# Nanobody mutations against a DUF4252 domain-containing protein

The target was a DUF4252 domain-containing protein from Saprospiraceae bacterium.

Target sequence: MRLLIFVISIILSCSPGYSQKYLKEFISDLKNTDEYSQWKIPTKVFKKEIKLGFKKSEIESNLNKVNSGINAVYEHNTEITDMEIEKITKIMEGYKKKMIKNDSFSEKLSLTNADENISVLTLEKNDMVTKILVLYQKKSEVRVYDFSTTIRKNEFDALVWRREFKKF

Starting nanobody (both chains numbered sequentially): QVQLVESGGGLVQAGGSLRLSCAASGISVSFYIMAWYRQDPGKQRALVARIYYDGGTDYDDSVKGRFTISRDNAKNTVHLQMNSLKPEDTAVYYCNADRWWLGEDYWGQGTQVTVSS

This is the structural model for those sequences.
Amino acid sequence: MRLLIFVISIILSCSPGYSQKYLKEFISDLKNTDEYSQWKIPTKVFKKEIKLGFKKSEIESNLNKVNSGINAVYEHNTEITDMEIEKITKIMEGYKKKMIKNDSFSEKLSLTNADENISVLTLEKNDMVTKILVLYQKKSEVRVYDFSTTIRKNEFDALVWRREFKKF
Amino acid sequence: QVQLVESGGGLVQAGGSLRLSCAASGISVSFYIMAWYRQDPGKQRALVARIYYDGGTDYDDSVKGRFTISRDNAKNTVHLQMNSLKPEDTAVYYCNADRWWLGEDYWGQGTQVTVSS
Repeated sequence: MRLLIFVISIILSCSPGYSQKYLKEFISDLKNTDEYSQWKIPTKVFKKEIKLGFKKSEIESNLNKVNSGINAVYEHNTEITDMEIEKITKIMEGYKKKMIKNDSFSEKLSLTNADENISVLTLEKNDMVTKILVLYQKKSEVRVYDFSTTIRKNEFDALVWRREFKKF
Repeated sequence: QVQLVESGGGLVQAGGSLRLSCAASGISVSFYIMAWYRQDPGKQRALVARIYYDGGTDYDDSVKGRFTISRDNAKNTVHLQMNSLKPEDTAVYYCNADRWWLGEDYWGQGTQVTVSS
């Protein structure tokens, strides 16, 4: 009786990480950079956005499920060249492609100019967005923002693109 | 070091037009949700118009068909074309740049729009 219960508990706890292999590898590489820091994103950032377009009660309950943000700098050199920045960009794009292909991330937004690259990726399960991942680069600085959520897909559009009124 | 500078406000008669401009420095407007807000005396700021990353827009019902928000990425500016102005449009108008997932929310100083009867 107790052995069967113990075996069930072990089996249920054994599969935590295989769905996010390349995200974990990317974070591990960031931890080996010259400057690495990790901080928690304040939930008040999300609450401010609700005031701008939606009934607060419809999406408010998911704002407190913010995980940590990660801030890392690949290189800390005032003499950084365009070629060195391009190497960092290629590293980030390589991990992004692997996350999409192998970790089941979907790319929802990609913005690029001379100074900044932003990618917004999601994990989705059924009609729910369960993770929002923001990959940010400015020159040699790389940031990863990791939000665990229980937001419906239509509410996600409202939070990120503010296109509430036509999609609901 | 981020600055949003509004211009183009002023006094105009009802039925007239104004074009508000917002010049940004320290950010690229293409990376932000850009908006115009208005503030009446003693009230909170209220959304007037918003432009998204893909160029999509939305408007408060009271200004639909009369106001147009636009973005010029090359000049790093955002505009509000205000046509068929009414006395009720009198307010201070603010430019806003927002990127909430990075915790960024910038405001200009405001420009006064006054519409006389």

All structures and effects on binding are estimates from structure prediction, not experimental measurements.

## F31->Y + R99->T

The first mutant, F31->Y + R99->T, was predicted to bind far more weakly than the starting design, which remained the current lead. In the lead's CDR1, F31 lay against target L111, T112, N113, E116 and I118, while R99 in CDR3 formed a salt bridge with E116 and touched I118. Tyrosine adds a hydroxyl to a packed ring, and threonine has neither the charge nor the reach of arginine. The mutant could not be placed reliably on the target, so neither explanation could be checked.

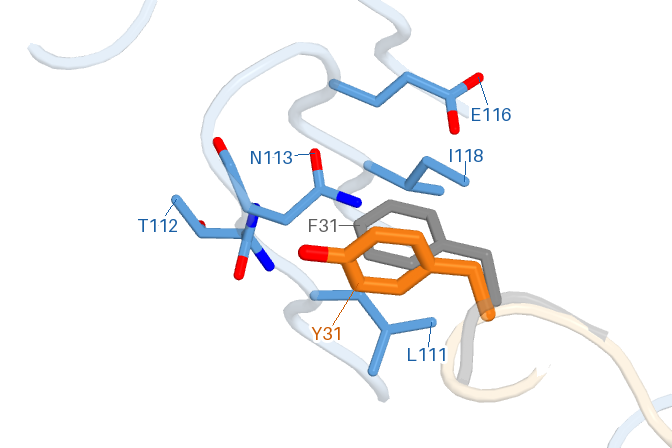
F31->Y overlaid on the lead's pose near L111, N113 and I118, with the old side chain gray, the new one orange and target residues blue. In every panel, a dashed line is a polar contact in that particular model; the description keeps to bonds found in a majority of the models.

## D58->W + W100->Q

Predicted binding was reduced by D58->W + W100->Q. The binder's D58 in CDR2 only grazed target R162, whereas W100 in CDR3 rested against F46, E49, L159 and V160 and hydrogen-bonded to the L159 backbone. The mutant's position was uncertain. Trading a broad indole for a polar amide in these largely hydrophobic surroundings was the likelier cause, although the added bulk at position 58 may have contributed.

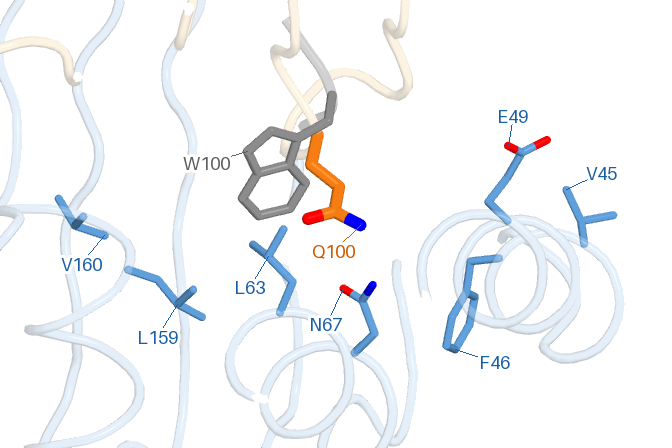
W100->Q with target F46, E49, L159 and V160.

## S28->T + F31->Y

S28->T + F31->Y was expected to give a much weaker binder, and no dependable pose emerged. The lead's S28 in CDR1 had only marginal contact with target N113, and threonine keeps its hydroxyl. With so mild a partner mutation, suspicion fell on Y31 again: the surface around target L111 and I118 may not accommodate the longer, more polar ring.

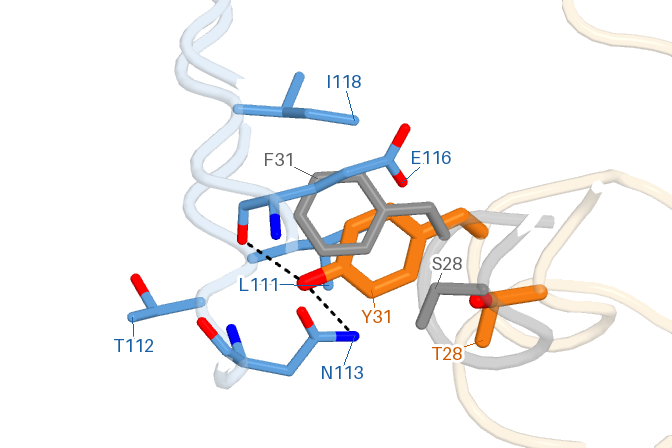
S28->T + F31->Y with target L111, N113, E116 and I118.

## Y53->R + R99->Y

Combining Y53->R + R99->Y was predicted to diminish binding sharply. Y53 in the binder's CDR2 had covered target L109, L111 and W161, a nonpolar patch that offers little to a charged arginine. Tyrosine at position 99 also gave up the charge pairing with target E116. Either loss could account for the lack of a well-defined complex.

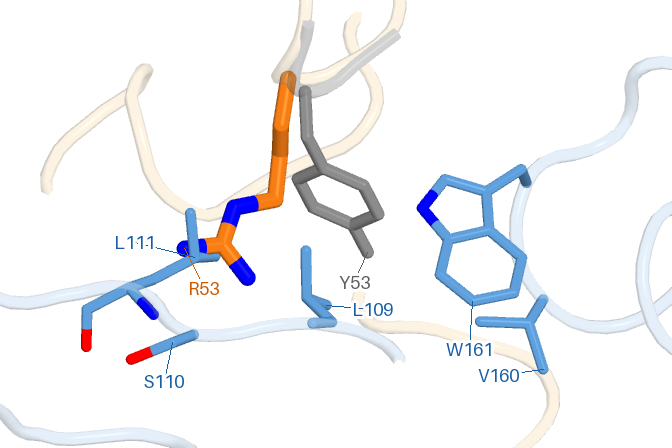
Y53->R overlaid on the lead's pose beside target L109, L111 and W161.

## F31->H + G56->S

With F31->H + G56->S, predicted binding was greatly reduced. Histidine retains a flat ring but is more polar than phenylalanine, probably a poor match for target L111 and I118. The binder's G56 in CDR2 scarcely met target R163, though replacing a glycine can restrict a loop's backbone. The binding mode remained unresolved.

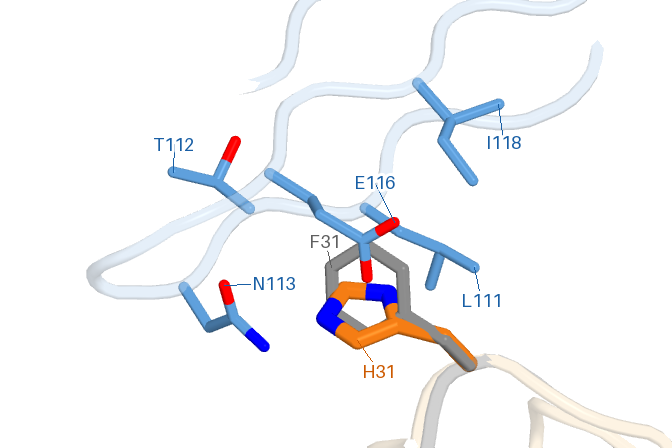
F31->H overlaid on the lead's pose next to target L111, N113 and I118.

## Y52->F + D105->R

The Y52->F + D105->R mutant was expected to be a weaker binder. In the lead's CDR2, Y52 leaned on target W161 and R162 and hydrogen-bonded to the R162 backbone, while D105 in CDR3 formed a salt bridge with K48. Phenylalanine has no side-chain hydrogen-bonding group, and arginine would face the target lysine with a like charge. Both are plausible costs, but the modelled pose was too uncertain to separate them.

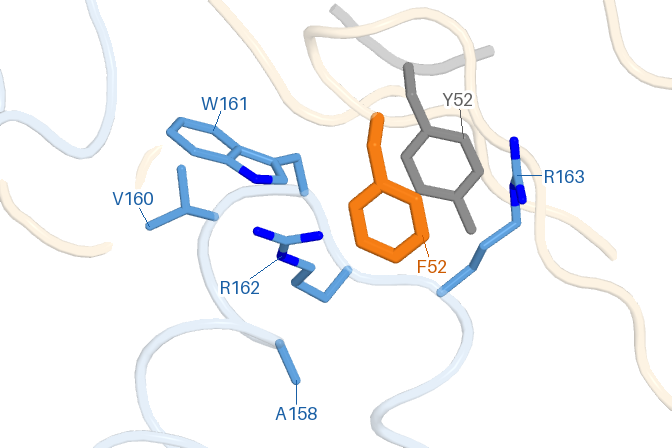
Y52->F with target W161, R162 and R163.

## F31->S + R99->W

A large drop in predicted binding followed F31->S + R99->W, and the nanobody found no convincing position. Serine removed most of the nonpolar surface presented to target L111 and I118, and tryptophan could not replace the salt bridge to E116. Since both original residues contacted target E116 and I118, the pair may have weakened one region from two sides.

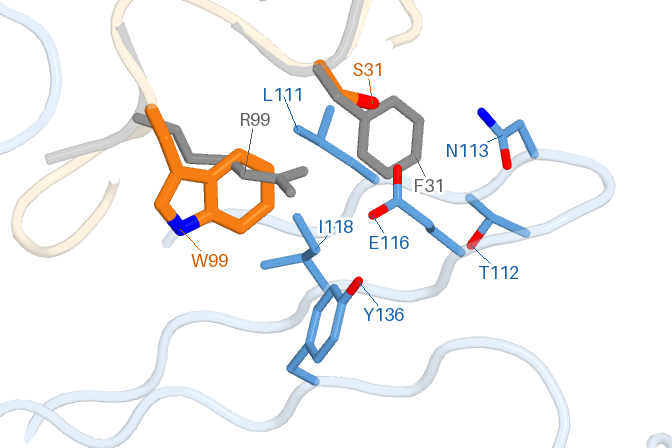
F31->S + R99->W overlaid on the lead's pose around target L111, E116 and I118.

## Y52->V + Y53->R

Y52->V + Y53->R was predicted to diminish binding severely. These adjacent CDR2 tyrosines had together spanned target L109, L111, W161 and R162. Valine offers no side-chain hydrogen bond to the target backbone, and arginine again brought charge to a hydrophobic patch. No trustworthy pose was available to test either idea.

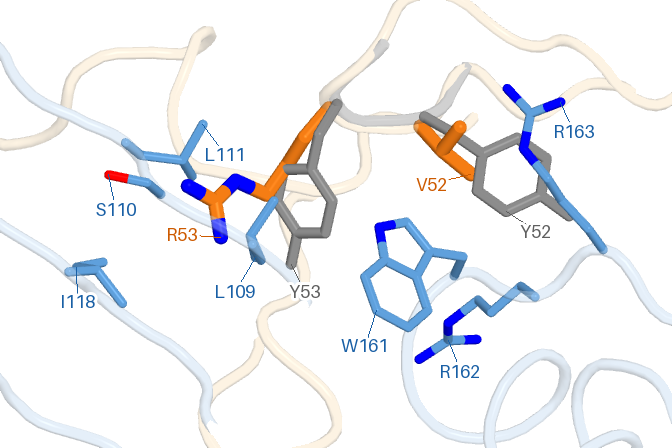
Y52->V + Y53->R overlaid on the lead's pose by target L109, L111, W161 and R162.

## S28->A + Y53->G

The design carrying S28->A + Y53->G was expected to be a far weaker binder, with no settled orientation. The binder's S28 had been peripheral, whereas glycine at position 53 removed the entire ring from target L109, L111 and W161 and probably loosened CDR2. The result suggested that this patch needs to be covered, and that merely avoiding charge is insufficient.

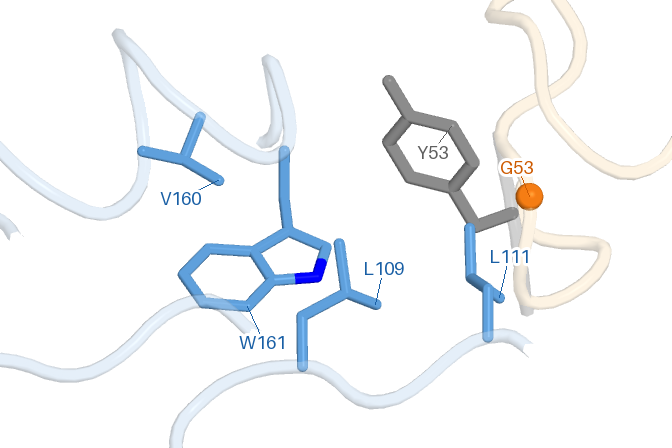
Y53->G overlaid on the lead's pose near target L109, L111 and W161.

## Y53->A + D98->S

Predicted binding was also strongly reduced for Y53->A + D98->S, whose placement was unreliable. Alanine is nonpolar but probably too short to cover the target leucines as Y53 did. The binder's D98 in CDR3 had paired with target R162 while lying near the like-charged E49, so serine removed an attraction as well as a possible repulsion.

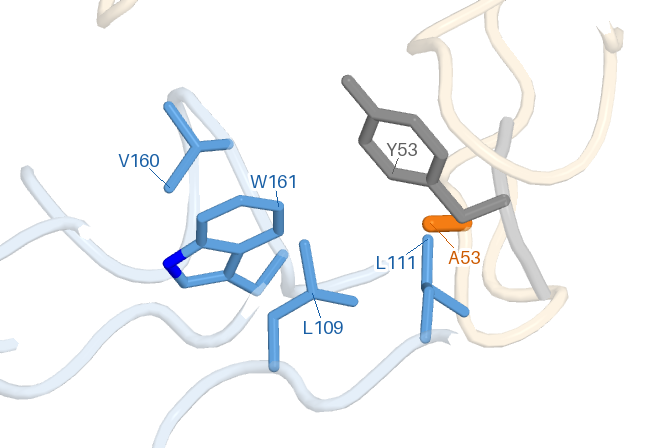
Y53->A with target L109, L111, V160 and W161.

## W101->F + L102->M

W101->F + L102->M was predicted to boost binding substantially, and this mutant became the current lead. In CDR3, W101 had contacted target L109, V134 and V160. F101 kept L109 and V134, left V160 and reached I118 and V120, suggesting that the smaller, wholly nonpolar ring sat better among these strand residues. M102 lay against target Y136 and Y145, just as leucine had, and its flexible chain may adapt well to those rings. Position 101 showed the clearer contact change, but the gain belonged to the pair.

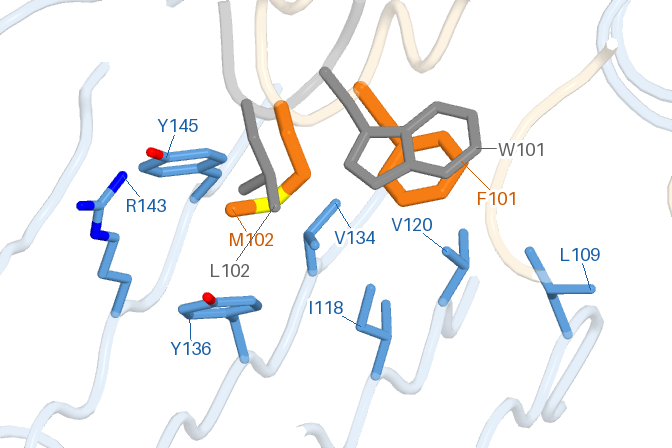
W101->F + L102->M among target L109, I118, V120, V134, Y136 and Y145.

## S30->D + F101->N

Against the new lead, S30->D + F101->N was expected to be a much weaker binder. Asparagine put a small polar amide where F101 had met target L109, I118, V120 and V134, whose side chains offer no hydrogen-bond partners. In CDR1, aspartate added charge where S30 had just brushed target L111. The complex was poorly defined, with the loss of F101 the more likely reason.

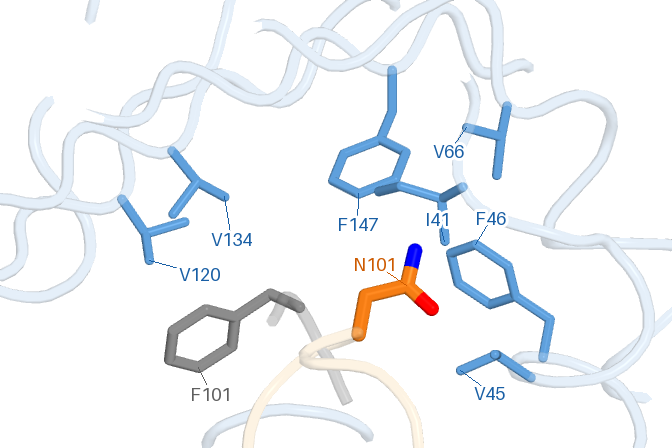
F101->N overlaid on the lead's pose, with target F46, V120, V134 and F147.

## S30->G + Y53->D

S30->G + Y53->D greatly reduced predicted binding and left the pose in doubt. The binder's S30 contributed little direct contact, but Y53 in this lead covered target L109, L111 and V160. A short carboxylate would be costly to bury there. Arginine, glycine, alanine and now aspartate had all accompanied large predicted losses, consistent with a need for a bulky, mostly nonpolar residue at position 53.

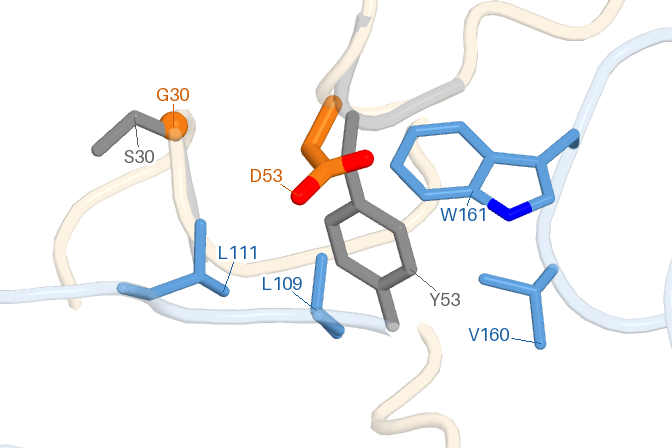
Y53->D + S30->G overlaid on the lead's pose beside target L109, L111 and V160.

## D98->G + M102->L

The D98->G + M102->L mutant was predicted to bind more weakly than the current lead. Glycine removed the charge near target E49 and made no persistent contact, while the restored L102 touched Y136 and Y145 as methionine had. The nanobody shifted, and its Y53 lost contact with target V160. The local contacts did not explain the decline. A more flexible CDR3 or a subtly poorer fit of leucine could each have played a part.

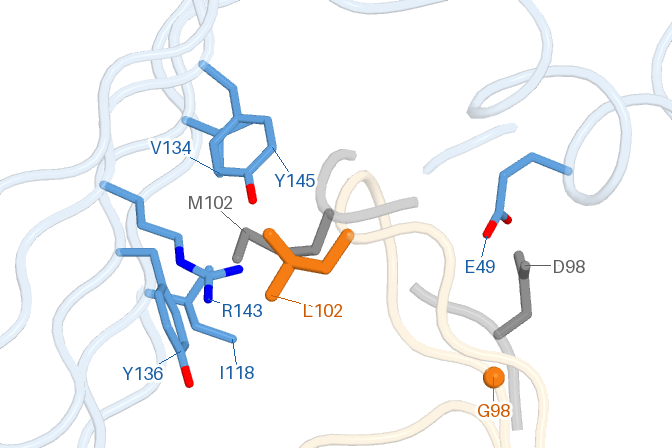
D98->G + M102->L with target E49, Y136 and Y145.

## F31->L + Y52->N

Predicted binding was greatly improved by F31->L + Y52->N, which joined F101 and M102 in a new current lead. L31 retained target L111, N113 and E116 but gave up T112 and I118. Unlike the tyrosine, histidine and serine tried earlier, leucine keeps this position fully nonpolar. Y52 had rested on target R162 in the preceding lead, whereas N52 contacted W161 and hydrogen-bonded to its backbone, a bond that phenylalanine and valine side chains cannot make.

Elsewhere, the binder's S28 gained a hydrogen bond to target N113, I33 met R162 and framework Q44 met K51, while Y53 lost V160. The smaller side chains may have let the surfaces settle together differently, although neither mutation was tested alone.

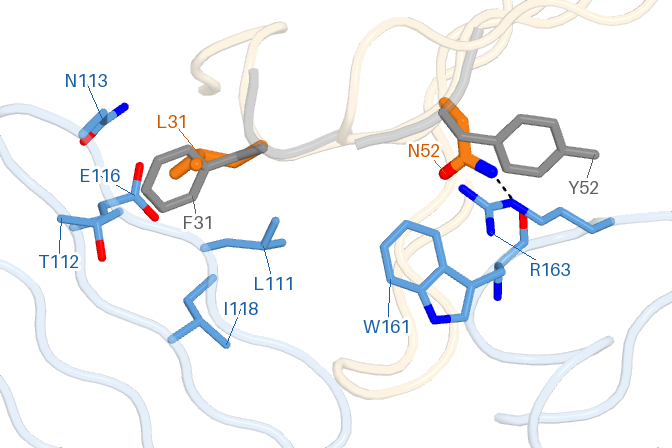
F31->L + Y52->N with target L111, N113, E116 and W161.

## Y59->L + M102->F

Y59->L + M102->F was predicted to diminish binding considerably. Y59 in CDR2 had no lasting target contact, and leucine only skimmed target F54. F102 kept Y136 and Y145 and added I118 and V134, both already contacted by the binder's F101. However, framework Y37 lost target L52, and D105 lost its salt bridge to K48. The rigid ring may have crowded the site and displaced other parts of the nanobody, though an effect of L59 could not be excluded.

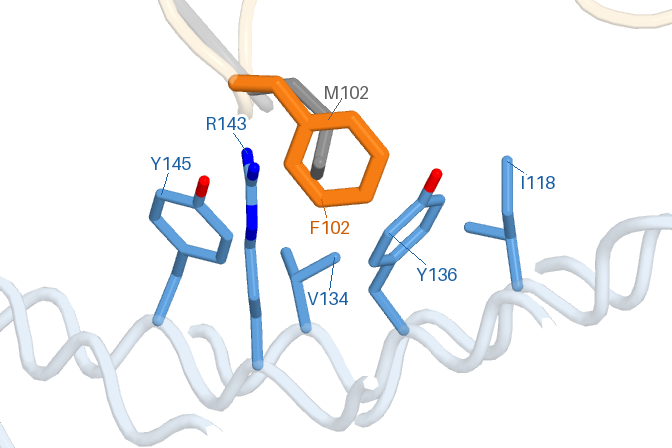
M102->F with target I118, V134, Y136 and Y145.

## D54->E + D58->E

Lengthening two CDR2 acids through D54->E + D58->E gave what was expected to be a weaker binder. E54 preserved the contact with target W161 and the salt bridge to R163. Where D58 had grazed target R162, E58 reached R163 and hydrogen-bonded to the E164 backbone, but also approached that residue's negative charge. The binder's N52 no longer packed against W161. Repulsion and the lost packing may have outweighed the new hydrogen bond.

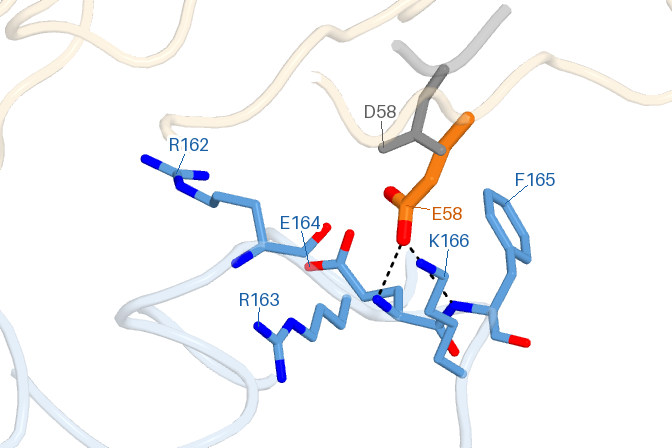
D58->E beside target R162, R163 and E164.

## D98->S + F101->D

For D98->S + F101->D, predicted binding was drastically reduced, and no credible pose was obtained. In the current lead, D98 formed salt bridges with target K48 and R162, which serine could not maintain. Aspartate at position 101 would place a charge among target L109, I118, V120 and V134. As with asparagine, the result fitted a preference for a hydrophobic side chain there.

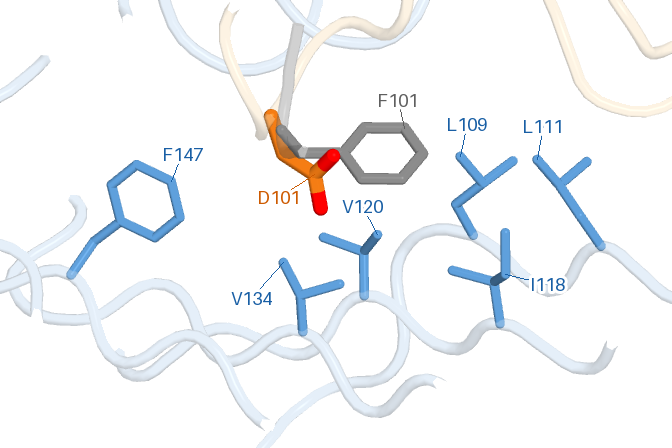
F101->D overlaid on the lead's pose among target L109, I118, V120 and V134.

## Final design and target preferences

The best design carried F31->L + Y52->N + W101->F + L102->M. It was predicted to bind far more strongly than the starting nanobody, and its interface was modelled with confidence.

Final sequence: QVQLVESGGGLVQAGGSLRLSCAASGISVSLYIMAWYRQDPGKQRALVARINYDGGTDYDDSVKGRFTISRDNAKNTVHLQMNSLKPEDTAVYYCNADRWFMGEDYWGQGTQVTVSS

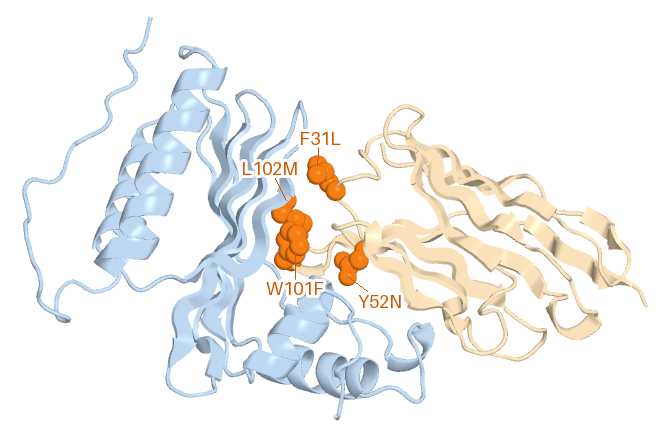
The final complex, with the target pale blue, the binder pale orange and side chains that differ from the start as orange spheres.

Because mutations came in pairs, preferences at single positions are inferences. The predictions favor hydrophobic side chains of suitable size on the target's strands: F101 against L109, I118, V120 and V134, Y53 over L109 and L111, L31 beside L111, and flexible M102 against Y136 and Y145. They also favor keeping the large W100 against target F46, V66, I70 and L159. Binder framework residues Y37, R45 and W107 add contact with target L52.

Around this core, the predictions favor a compact hydrogen-bonding residue at binder position 52 for the W161 backbone, along with complementary charges: binder R99 for target E116, D54 for R163, D98 for K48 and R162, and D105 for K48. They argue against small or charged residues at binder position 53, polar groups at 31 and 101, a bulky ring at 102, and an acid extending toward target E164.